A Nanobody against an Hsp90 Activator Homolog: A Case Study in Molecular Recognition

The target is an Activator of Hsp90 ATPase homolog 1-like protein from Micromonospora, and the chain shown may be a single domain of it. Its family is named for Aha1, a protein that stimulates the ATPase activity of the chaperone Hsp90. The binder is a nanobody, a single antibody domain that recognizes its target mainly through three loops, CDR1, CDR2 and CDR3. Every structure and every binding result described here is computed; none has been measured.

Target sequence: MLHMWDENLVGLWDSGPYDYGVMESSWICLRGDGTGWSAWANAAGGASLSQLTWICPHEGQVELRYTWTASGTGSPGAPPALTEVDEEGPDDTLVRTTFAVSMDMPSIGGPPVMTLHFEESVECSHRYGLLTREADHLLARSRQEQGSPSAP
Starting nanobody sequence: QVQLQESGGGLVQAGGSLRLSCAASGNLDNITITGWYRQAPGKERELVAGISSSGGTYYADSVKGRFTISRDNAKNTVYLQMNSLKPEDTAVYYCAVAQRSGKRTRNSRYYWGQGTQVTVSS

Here is the predicted structure of the unmutated complex.
């Protein structure tokens, strides 16, 4: 059976080290079970969280399939949590891109960080620094914490 | 397309006040945040204040308590009230917006004004 994920992608990734989206920041969480989420937030509290699934159809390639997106007002923090939901619903966006993972120097300075590079931008960012590989406990949406609408 | 026109800059004594205006025109759908940036000579451009479409605000630590951002939706204009000005506030101030488009507003594009000079004399 072919393995449809690349373990180098598993983790929580943050655009912050690369100074991208000065009014806006983004995060991608990819779990080892092929689920995940993404988020963006702006400096004044606007935020969006999305659920997704992912596979690696070929070495160095990833497909992200969005399934549900909620937007509204987020709490301060990285990543944000929605405190008010203005709009939400099904999302059928498909993003395909090549990627690479390497140690790189952040645009904002500081020591090298493990960096996920996308050929095509994801959440409007091409470069993400690794925050942690421990992705299975990170919640972008939950019934208890995020006011998630995903429950029946 | 979004066009932004700043006004209200000038020369002011330390301790004085100015109000900057950023009038927006064009297609204004899905503007998620309007921000004021400043850039002093030899320094990087920095975000000093922002206001979201829902009215949330952001202020850099260096201006908190002195600057107030506000919006007049009828005029499509965002204001920056700058009080207790210091020589360190001297910079070109730029208005910028982030506009989102596409499915689930996943694409983001920035539009910028031409800038307005603020000079605070000691």
């Amino acid at each position: 059976m072919l393995h449809m994920w690349d373990e180098n992608l598993v983790g929580l990734w943050d655009s912050g080290p690369y100074d991208y989206g000065v009014m806006e920041s983004s995060w991608i969480c990819l779990r080892g079970d092929g689920t995940g989420w993404s988020a963006w937030a702006n400096a004044a509290g606007g935020a969006s969280l999305s659920q997704l699934t992912w596979i690696c159809p070929h070495e160095g390639q990833v497909e992200l399939r969005y399934t549900w997106t909620a937007s509204g007002t987020g709490s301060p923090g990285a990543p944000p949590a929605l405190t008010e939901v203005d709009e939400e619903g099904p999302d059928d966006t498909l993003v395909r891109t090549t990627f690479a993972v390497s140690m790189d120097m952040p645009s904002i300075g500081g020591p090298p960080v493990m960096t996920l590079h996308f050929e095509e931008s994801v959440e409007c960012s091409h470069r993400y620094g690794l925050l942690t590989r421990e992705a299975d406990h990170l919640l972008a949406r939950s019934r208890q914490e995020q006011g998630s609408p995903s429950a029946p | 397309q979004v066009q932004l026109q700043e006004s209200g800059g000038g020369l002011v004594q330390a301790g004085g006040s100015l109000r900057l205006s950023c009038a927006a025109s064009g297609n204004l759908d899905n503007i998620t945040i309007t921000g004021w940036y400043r850039q002093a000579p030899g320094k990087e451009r920095e975000l000093v204040a922002g206001i979201s479409s829902s009215g949330g605000t952001y202020y850099a630590d260096s201006v908190k308590g002195r600057f107030t951002i506000s919006r007049d939706n009828a005029k499509n204009t965002v204001y920056l009230q700058m009080n207790s000005l210091k020589p360190e506030d001297t910079a070109v101030y730029y208005c910028a917006v982030a506009q989102r488009s596409g499915k689930r507003t996943r694409n983001s594009r920035y539009y910028w004004g031409q800038g307005t000079q603020v000079t605070v004399s000691s």

Residues are numbered sequentially along each chain as shown, not by an antibody numbering scheme.

The target's site combines strands and loops. It offers a hydrophobic side chain at M23, an aromatic one at W40, small alanines at A43 and A44, and acidic residues at E24, D91 and E123. In the starting model, the binder's I33 (CDR1), Y37 and L47 (framework) and Y110 (CDR3) all rest against M23, while S52 and Y58 of CDR2 lie against the alanines. CDR3 carries most of the charge: R100 pairs with E24, K103 with D92, and R106 with D91 and E123. Each mutant below is built from the working design, the best one so far.

1. The first mutant carries S to T at position 108, in CDR3. The serine hydrogen-bonds to the target's E24. Computationally, the binder with this change binds unfavorably compared with the working design, which stays as it is. T108 only grazes E24, and R100 loses its salt bridge to the same residue, although Y37 gains contacts with G21 and M23. Weaker engagement of E24 is a likely reason.

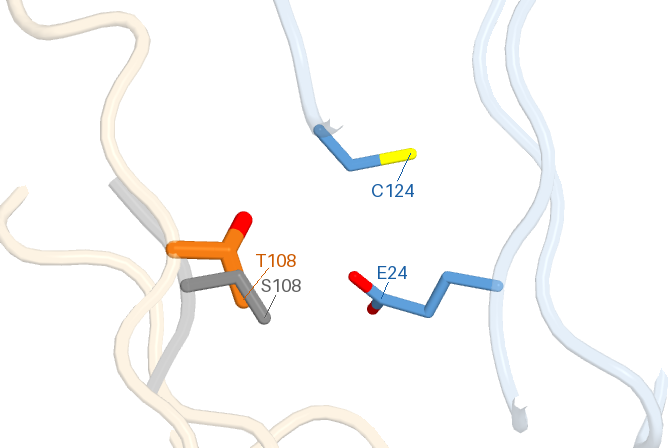
S to T at position 108, with the old side chain in gray, the new one in orange and target residues E24 and C124 in blue. In every panel, a dashed line is a polar contact in that particular model; the discussion ignores those that don't recur across predictions.

2. The next change is G to R at position 102, in CDR3, where the glycine has no steady contact with the target. G to R at position 102 is predicted to improve binding, and the mutant becomes the working design. The contacts do not explain this: R102 touches nothing steadily either, and R100 and R104 lose some of theirs. One inference is that an added positive charge suits a site rich in acidic residues, even at a distance.

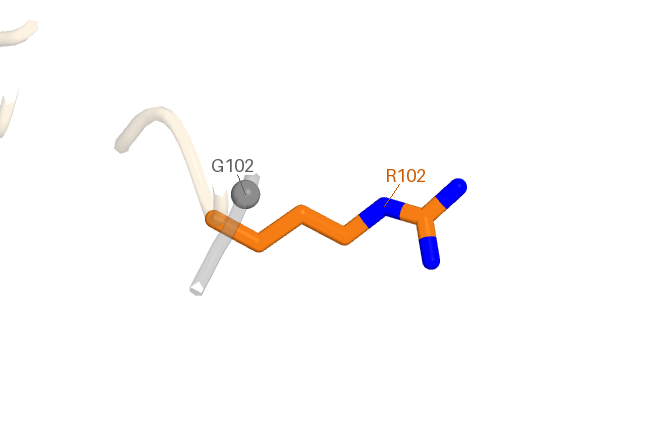
G to R at position 102, with no target residue close enough to be drawn.

3. Position 108 changes again, now S to V. The serine still hydrogen-bonds to E24. Swapping in V is expected to leave the nanobody a weaker binder of the target, so the change is dropped. V108 lies against C124 and forms a backbone-to-backbone hydrogen bond with E123, while T32, A98 and R100 all gain contacts with E24. Valine's nonpolar side chain cannot replace the serine's hydrogen bond, which may matter, but the gains around E24 leave the result only partly explained.

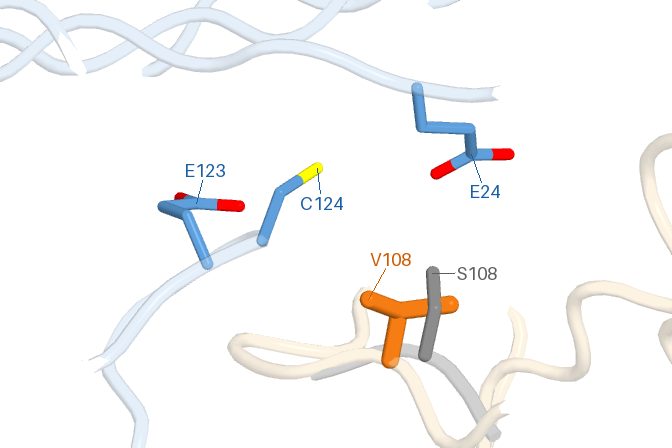
S to V at position 108, with target residues E24, E123 and C124.

4. Two neighbors in CDR3 change together: R to V at position 106 and N to D at position 107. R106 is heavily engaged, with salt bridges to D91 and E123, a hydrogen bond to S50 and packing against Y66, T93 and V95. N107 only brushes S121 and E123. Computationally, the binder carrying both changes binds favorably compared with the working design and replaces it. V106 makes only slight contact with S121 and C124, but D107 hydrogen-bonds to S121 and H126 and sits against S125 and H126. R100 also regains its salt bridge to E24. The polar contacts of D107 plausibly help, though the pair cannot be separated.

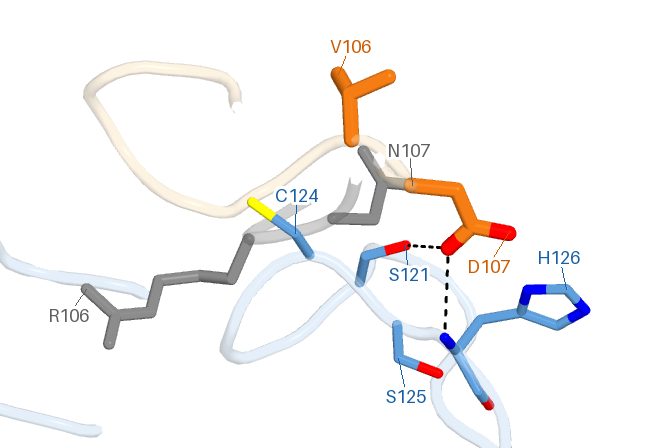
R to V at position 106 and N to D at position 107, the old binder laid onto the new pose, with target residues S121, C124, S125 and H126.

5. This mutant pairs R to H at position 104 with D to Q at position 107, both in CDR3. In the working design R104 forms salt bridges with D91 and E123 and hydrogen bonds with S50 and T69, and D107 holds S121 and H126. Together, the changes are predicted to have no real effect on binding, and the working design stands. H104 still hydrogen-bonds to D91 and E123, and Q107 to H126, while R100 loses its salt bridge to E24. Both replacements are polar, which may be why enough of the network survives.

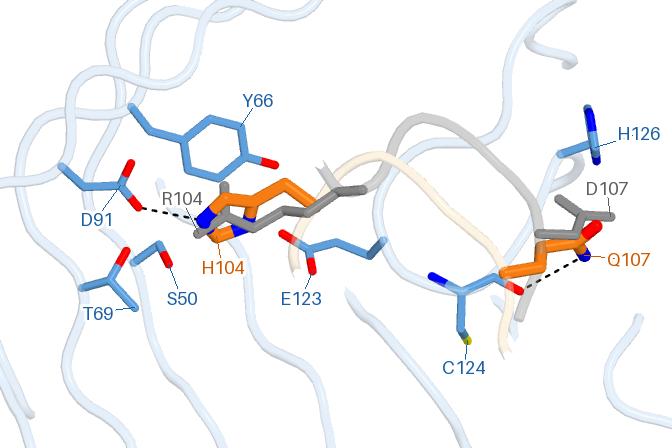
R to H at position 104 and D to Q at position 107, with target residues S50, Y66, T69, D91, E123, C124 and H126.

6. Here T becomes R at position 105, in CDR3. The threonine lies against V95 and shares a backbone-to-backbone hydrogen bond with S121. Swapping in R is expected to leave the nanobody a far weaker binder of the target, and the change is not kept. R105 does form a salt bridge with E123, but neighboring R104 loses its backbone hydrogen bonds to E123 and C124. Arginine is much larger than threonine, so it probably disturbs the loop more than its new charge pair repays.

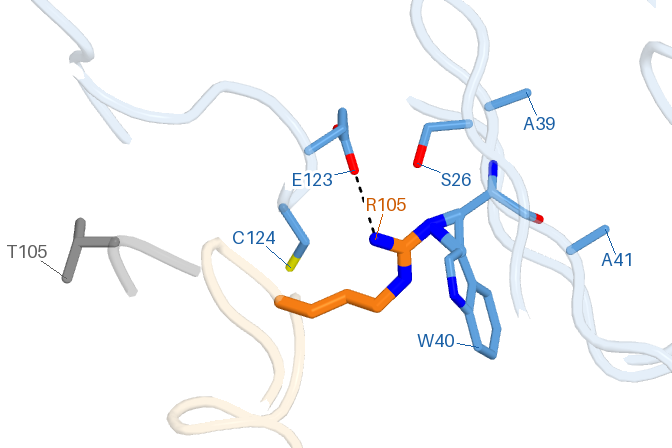
T to R at position 105, the old binder laid onto the new pose, with target residues S26, A39, W40, A41, E123 and C124.

7. S to L at position 52, in CDR2, is joined by R to H at position 104. S52 sits against A44, and R104 has the salt bridges and hydrogen bonds described above. Computationally, the binder carrying both changes binds far less favorably than the working design, which is retained. The model settles on no reliable placement, so there are no new contacts to read. Histidine at 104 was tolerated alongside Q107, so the bulkier leucine is the likelier culprit, but this pair does not prove it.

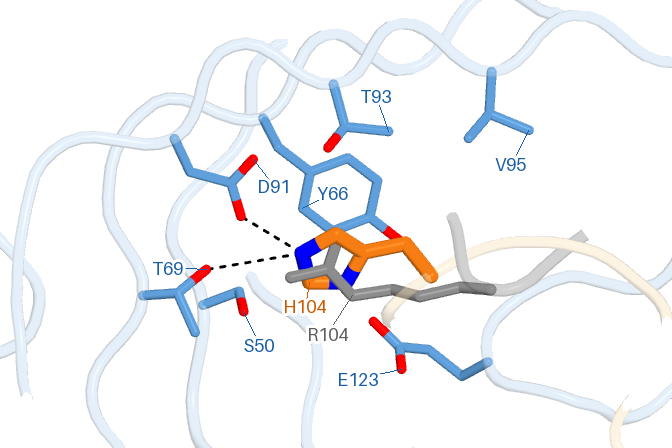
R to H at position 104, with target residues S50, Y66, T69, D91, T93, V95 and E123.

8. Two CDR2 residues change: S to W at position 52 and G to Y at position 56. S52 rests against A44, and G56 just reaches the same alanine. The two changes are predicted to weaken binding severely, and neither is carried forward. Again the modelled complex is too uncertain to yield contacts. Both new side chains are large and aromatic where the old ones are small, so crowding is a reasonable inference, with the blame undivided.

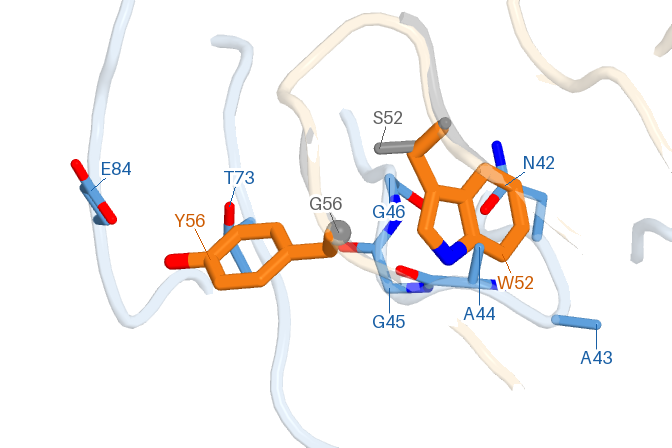
S to W at position 52 and G to Y at position 56, laid onto the earlier design's pose, with target residues N42, A43, A44, G45, G46, T73 and E84.

9. V to I at position 97 is a small change at the start of CDR3, where the valine makes marginal contact with M23. Swapping in I is expected to leave the nanobody a weaker binder of the target, so V97 stays. I97 touches M23 no more than valine did, but Y110 loses its packing against M23 and its hydrogen bonds to the backbone of M23 and E24. The slightly larger side chain may shift Y110 indirectly.

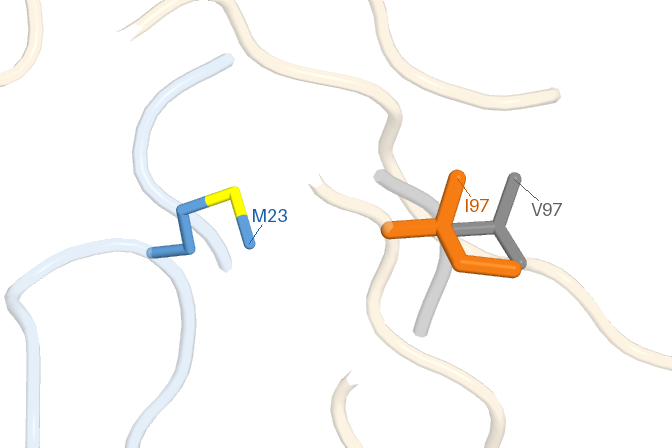
V to I at position 97, with target residue M23.

10. G to A at position 35, in CDR1, comes with S to T at position 108. G35 lies at the edge of M23; S108 hydrogen-bonds to E24 and shares a backbone-to-backbone hydrogen bond with C124. Computationally, this binder performs comparably to the working design, which remains in place. T108 keeps the backbone bond but loses the one to E24, A35 has no steady contact, and L47 and Y110 lose hold of M23. The contacts alone do not explain why these losses cost so little.

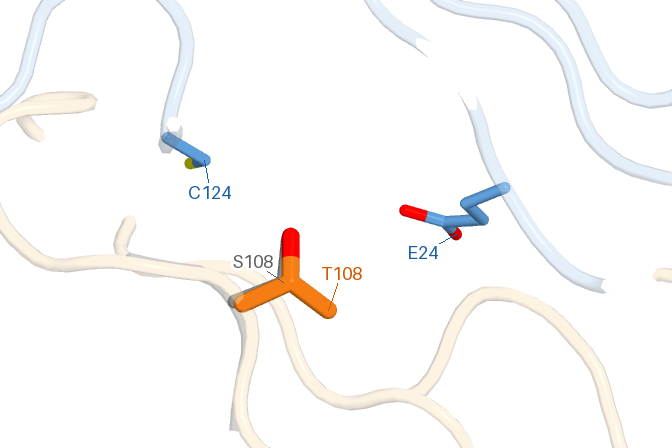
S to T at position 108, with target residues E24 and C124.

11. Now R104 alone changes, to N. The arginine has its salt bridges to D91 and E123, its hydrogen bonds to S50 and T69, and its packing against Y66. R to N at position 104 is predicted to have no clear effect on binding, and the arginine is kept. N104 reaches nothing steadily, being shorter and uncharged. Y37 and E44 pick up contacts with M23 and Y20, but whether these offset so large a loss is unclear from the contacts.

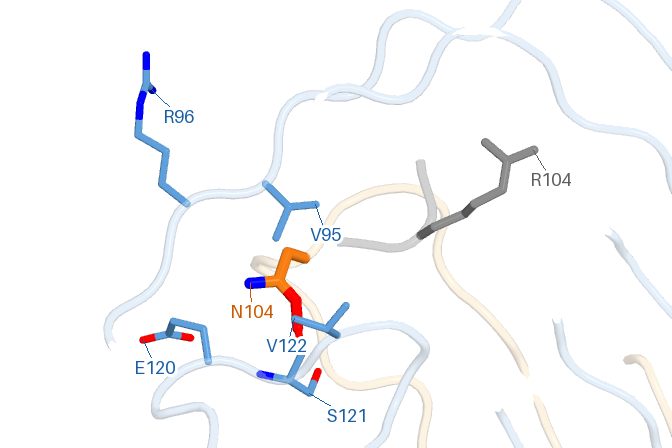
R to N at position 104, the old binder laid onto the new pose, with target residues V95, R96, E120, S121 and V122.

12. K to S at position 103 is combined with S to T at position 108, both in CDR3. K103 only skims T93 and V95; S108 has its hydrogen bond to E24 and its backbone bond with C124. Swapping in both is expected to leave the nanobody a stronger binder of the target, and this mutant becomes the working design. S103 touches as little as the lysine did, T108 keeps only the backbone bond, and R104 gains a hydrogen bond to T93. Removing lysine's bulk may ease R104 into place, but neither change can be credited alone.

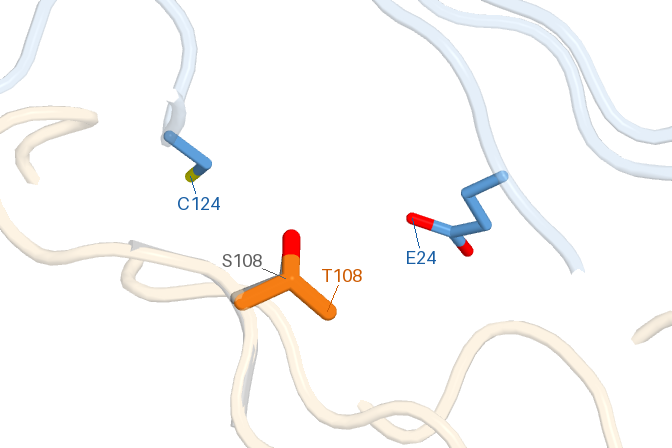
S to T at position 108, with target residues E24 and C124.

13. Y to W at position 58, in CDR2, is paired with R to V at position 100, in CDR3. Y58 covers A43 and A44. R100 forms salt bridges with E24 and E123 and lies against W40. Computationally, the binder carrying both changes binds far less favorably than the working design, so both are discarded. No dependable pose emerges. Valine has no charge to offer the two glutamates, a probable contributor, though tryptophan's share is unknown.

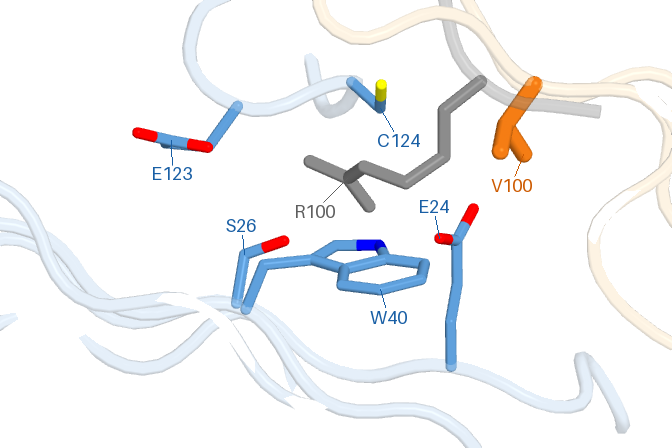
R to V at position 100, with target residues E24, S26, W40, E123 and C124.

14. R100 changes again, to G, together with T to S at position 105. The arginine has the same contacts as before, and T105 lies against V95 and E120 while its backbone bonds with S121. The pair is predicted to weaken binding drastically, and the working design is unchanged. G100 touches nothing steadily, S105 only grazes S121, and I33 and Y58 lose A44. Glycine has no side chain to pair with the glutamates, which fits the result, though the serine may contribute.

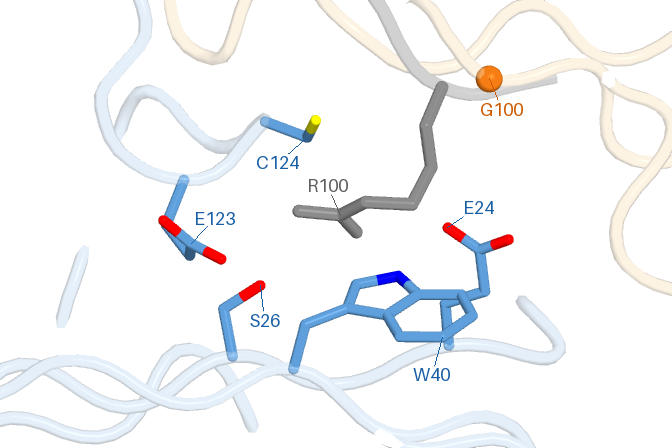
R to G at position 100, with target residues E24, S26, W40, E123 and C124.

15. This mutant has S to N at position 54, in CDR2, and D to L at position 107, in CDR3. S54 makes only slight contact around G72 and T73, whereas D107 hydrogen-bonds to S121 and H126. Swapping in both is expected to leave the nanobody a weaker binder of the target, and neither is retained. N54 gains hydrogen bonds to T73 and the backbone of G72, but L107 only packs against S125 and H126. Leucine cannot replace aspartate's side-chain hydrogen bonds, the likelier source of the loss.

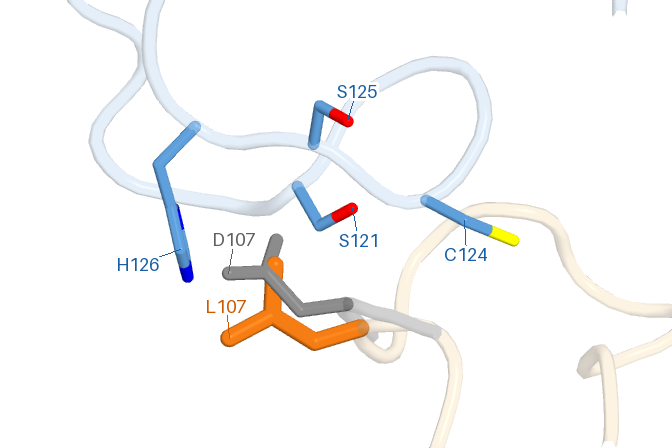
D to L at position 107, with target residues S121, C124, S125 and H126.

16. The last mutant carries V to Y at position 106, in CDR3, where the valine lightly touches S121 and C124. Computationally, the binder with tyrosine binds comparably to the working design, and V106 stays. Y106 makes the same light contacts, and I33 gains packing against A43. The side chain at 106 probably lies too far out for its size to matter much.

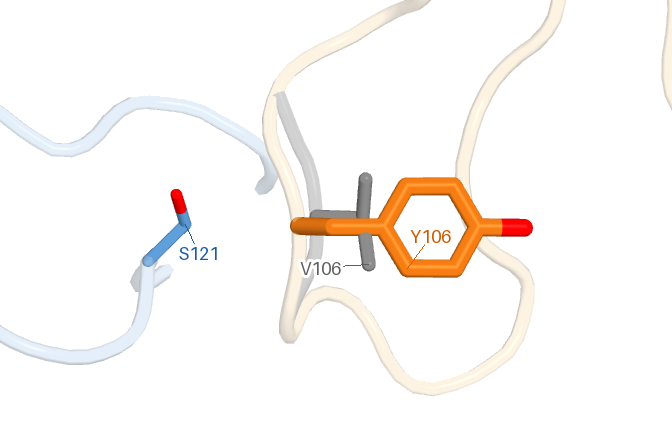
V to Y at position 106, with target residue S121.

The best design overall is therefore the mutant from trial 12. It differs from the start by R102, S103, V106, D107 and T108, and is predicted to bind far better.

Final nanobody sequence: QVQLQESGGGLVQAGGSLRLSCAASGNLDNITITGWYRQAPGKERELVAGISSSGGTYYADSVKGRFTISRDNAKNTVYLQMNSLKPEDTAVYYCAVAQRSRSRTVDTRYYWGQGTQVTVSS

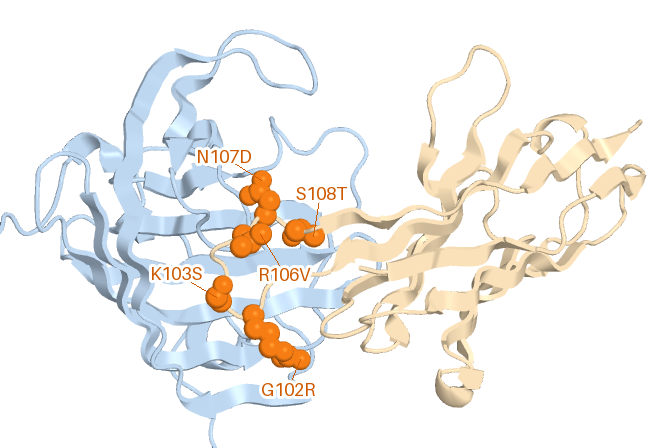
The whole final complex, target in pale blue and binder in pale orange, with the side chains that differ from the start as orange spheres.

What does this target want from a binder? The predictions favor a long, positively charged side chain at position 100, where arginine meets E24 and E123; both mutants without it fare far worse, though each carries a second change. Position 107 favors a polar side chain facing S121 and H126: aspartate serves well, glutamine is tolerated alongside H104, and leucine coincides with a loss. Position 105 favors a compact residue, since arginine there is strongly disfavored. Position 52, against A44, seems to need a small one, though both large replacements came with partners.

Other positions call for restraint. R104 makes many contacts, yet asparagine does about as well, so a rich set of contacts is no proof of importance. Position 106 accepts valine or tyrosine, and R102 helps without touching the target. At 108, valine is disfavored, while threonine's effect depends on its surroundings: worse alone in the starting design, better beside S103. At 97, even the small step to isoleucine is unfavorable. The surfaces that I33, Y37, L47 and Y110 lay against M23 are best left undisturbed, a cautious inference, since none of these residues was itself changed.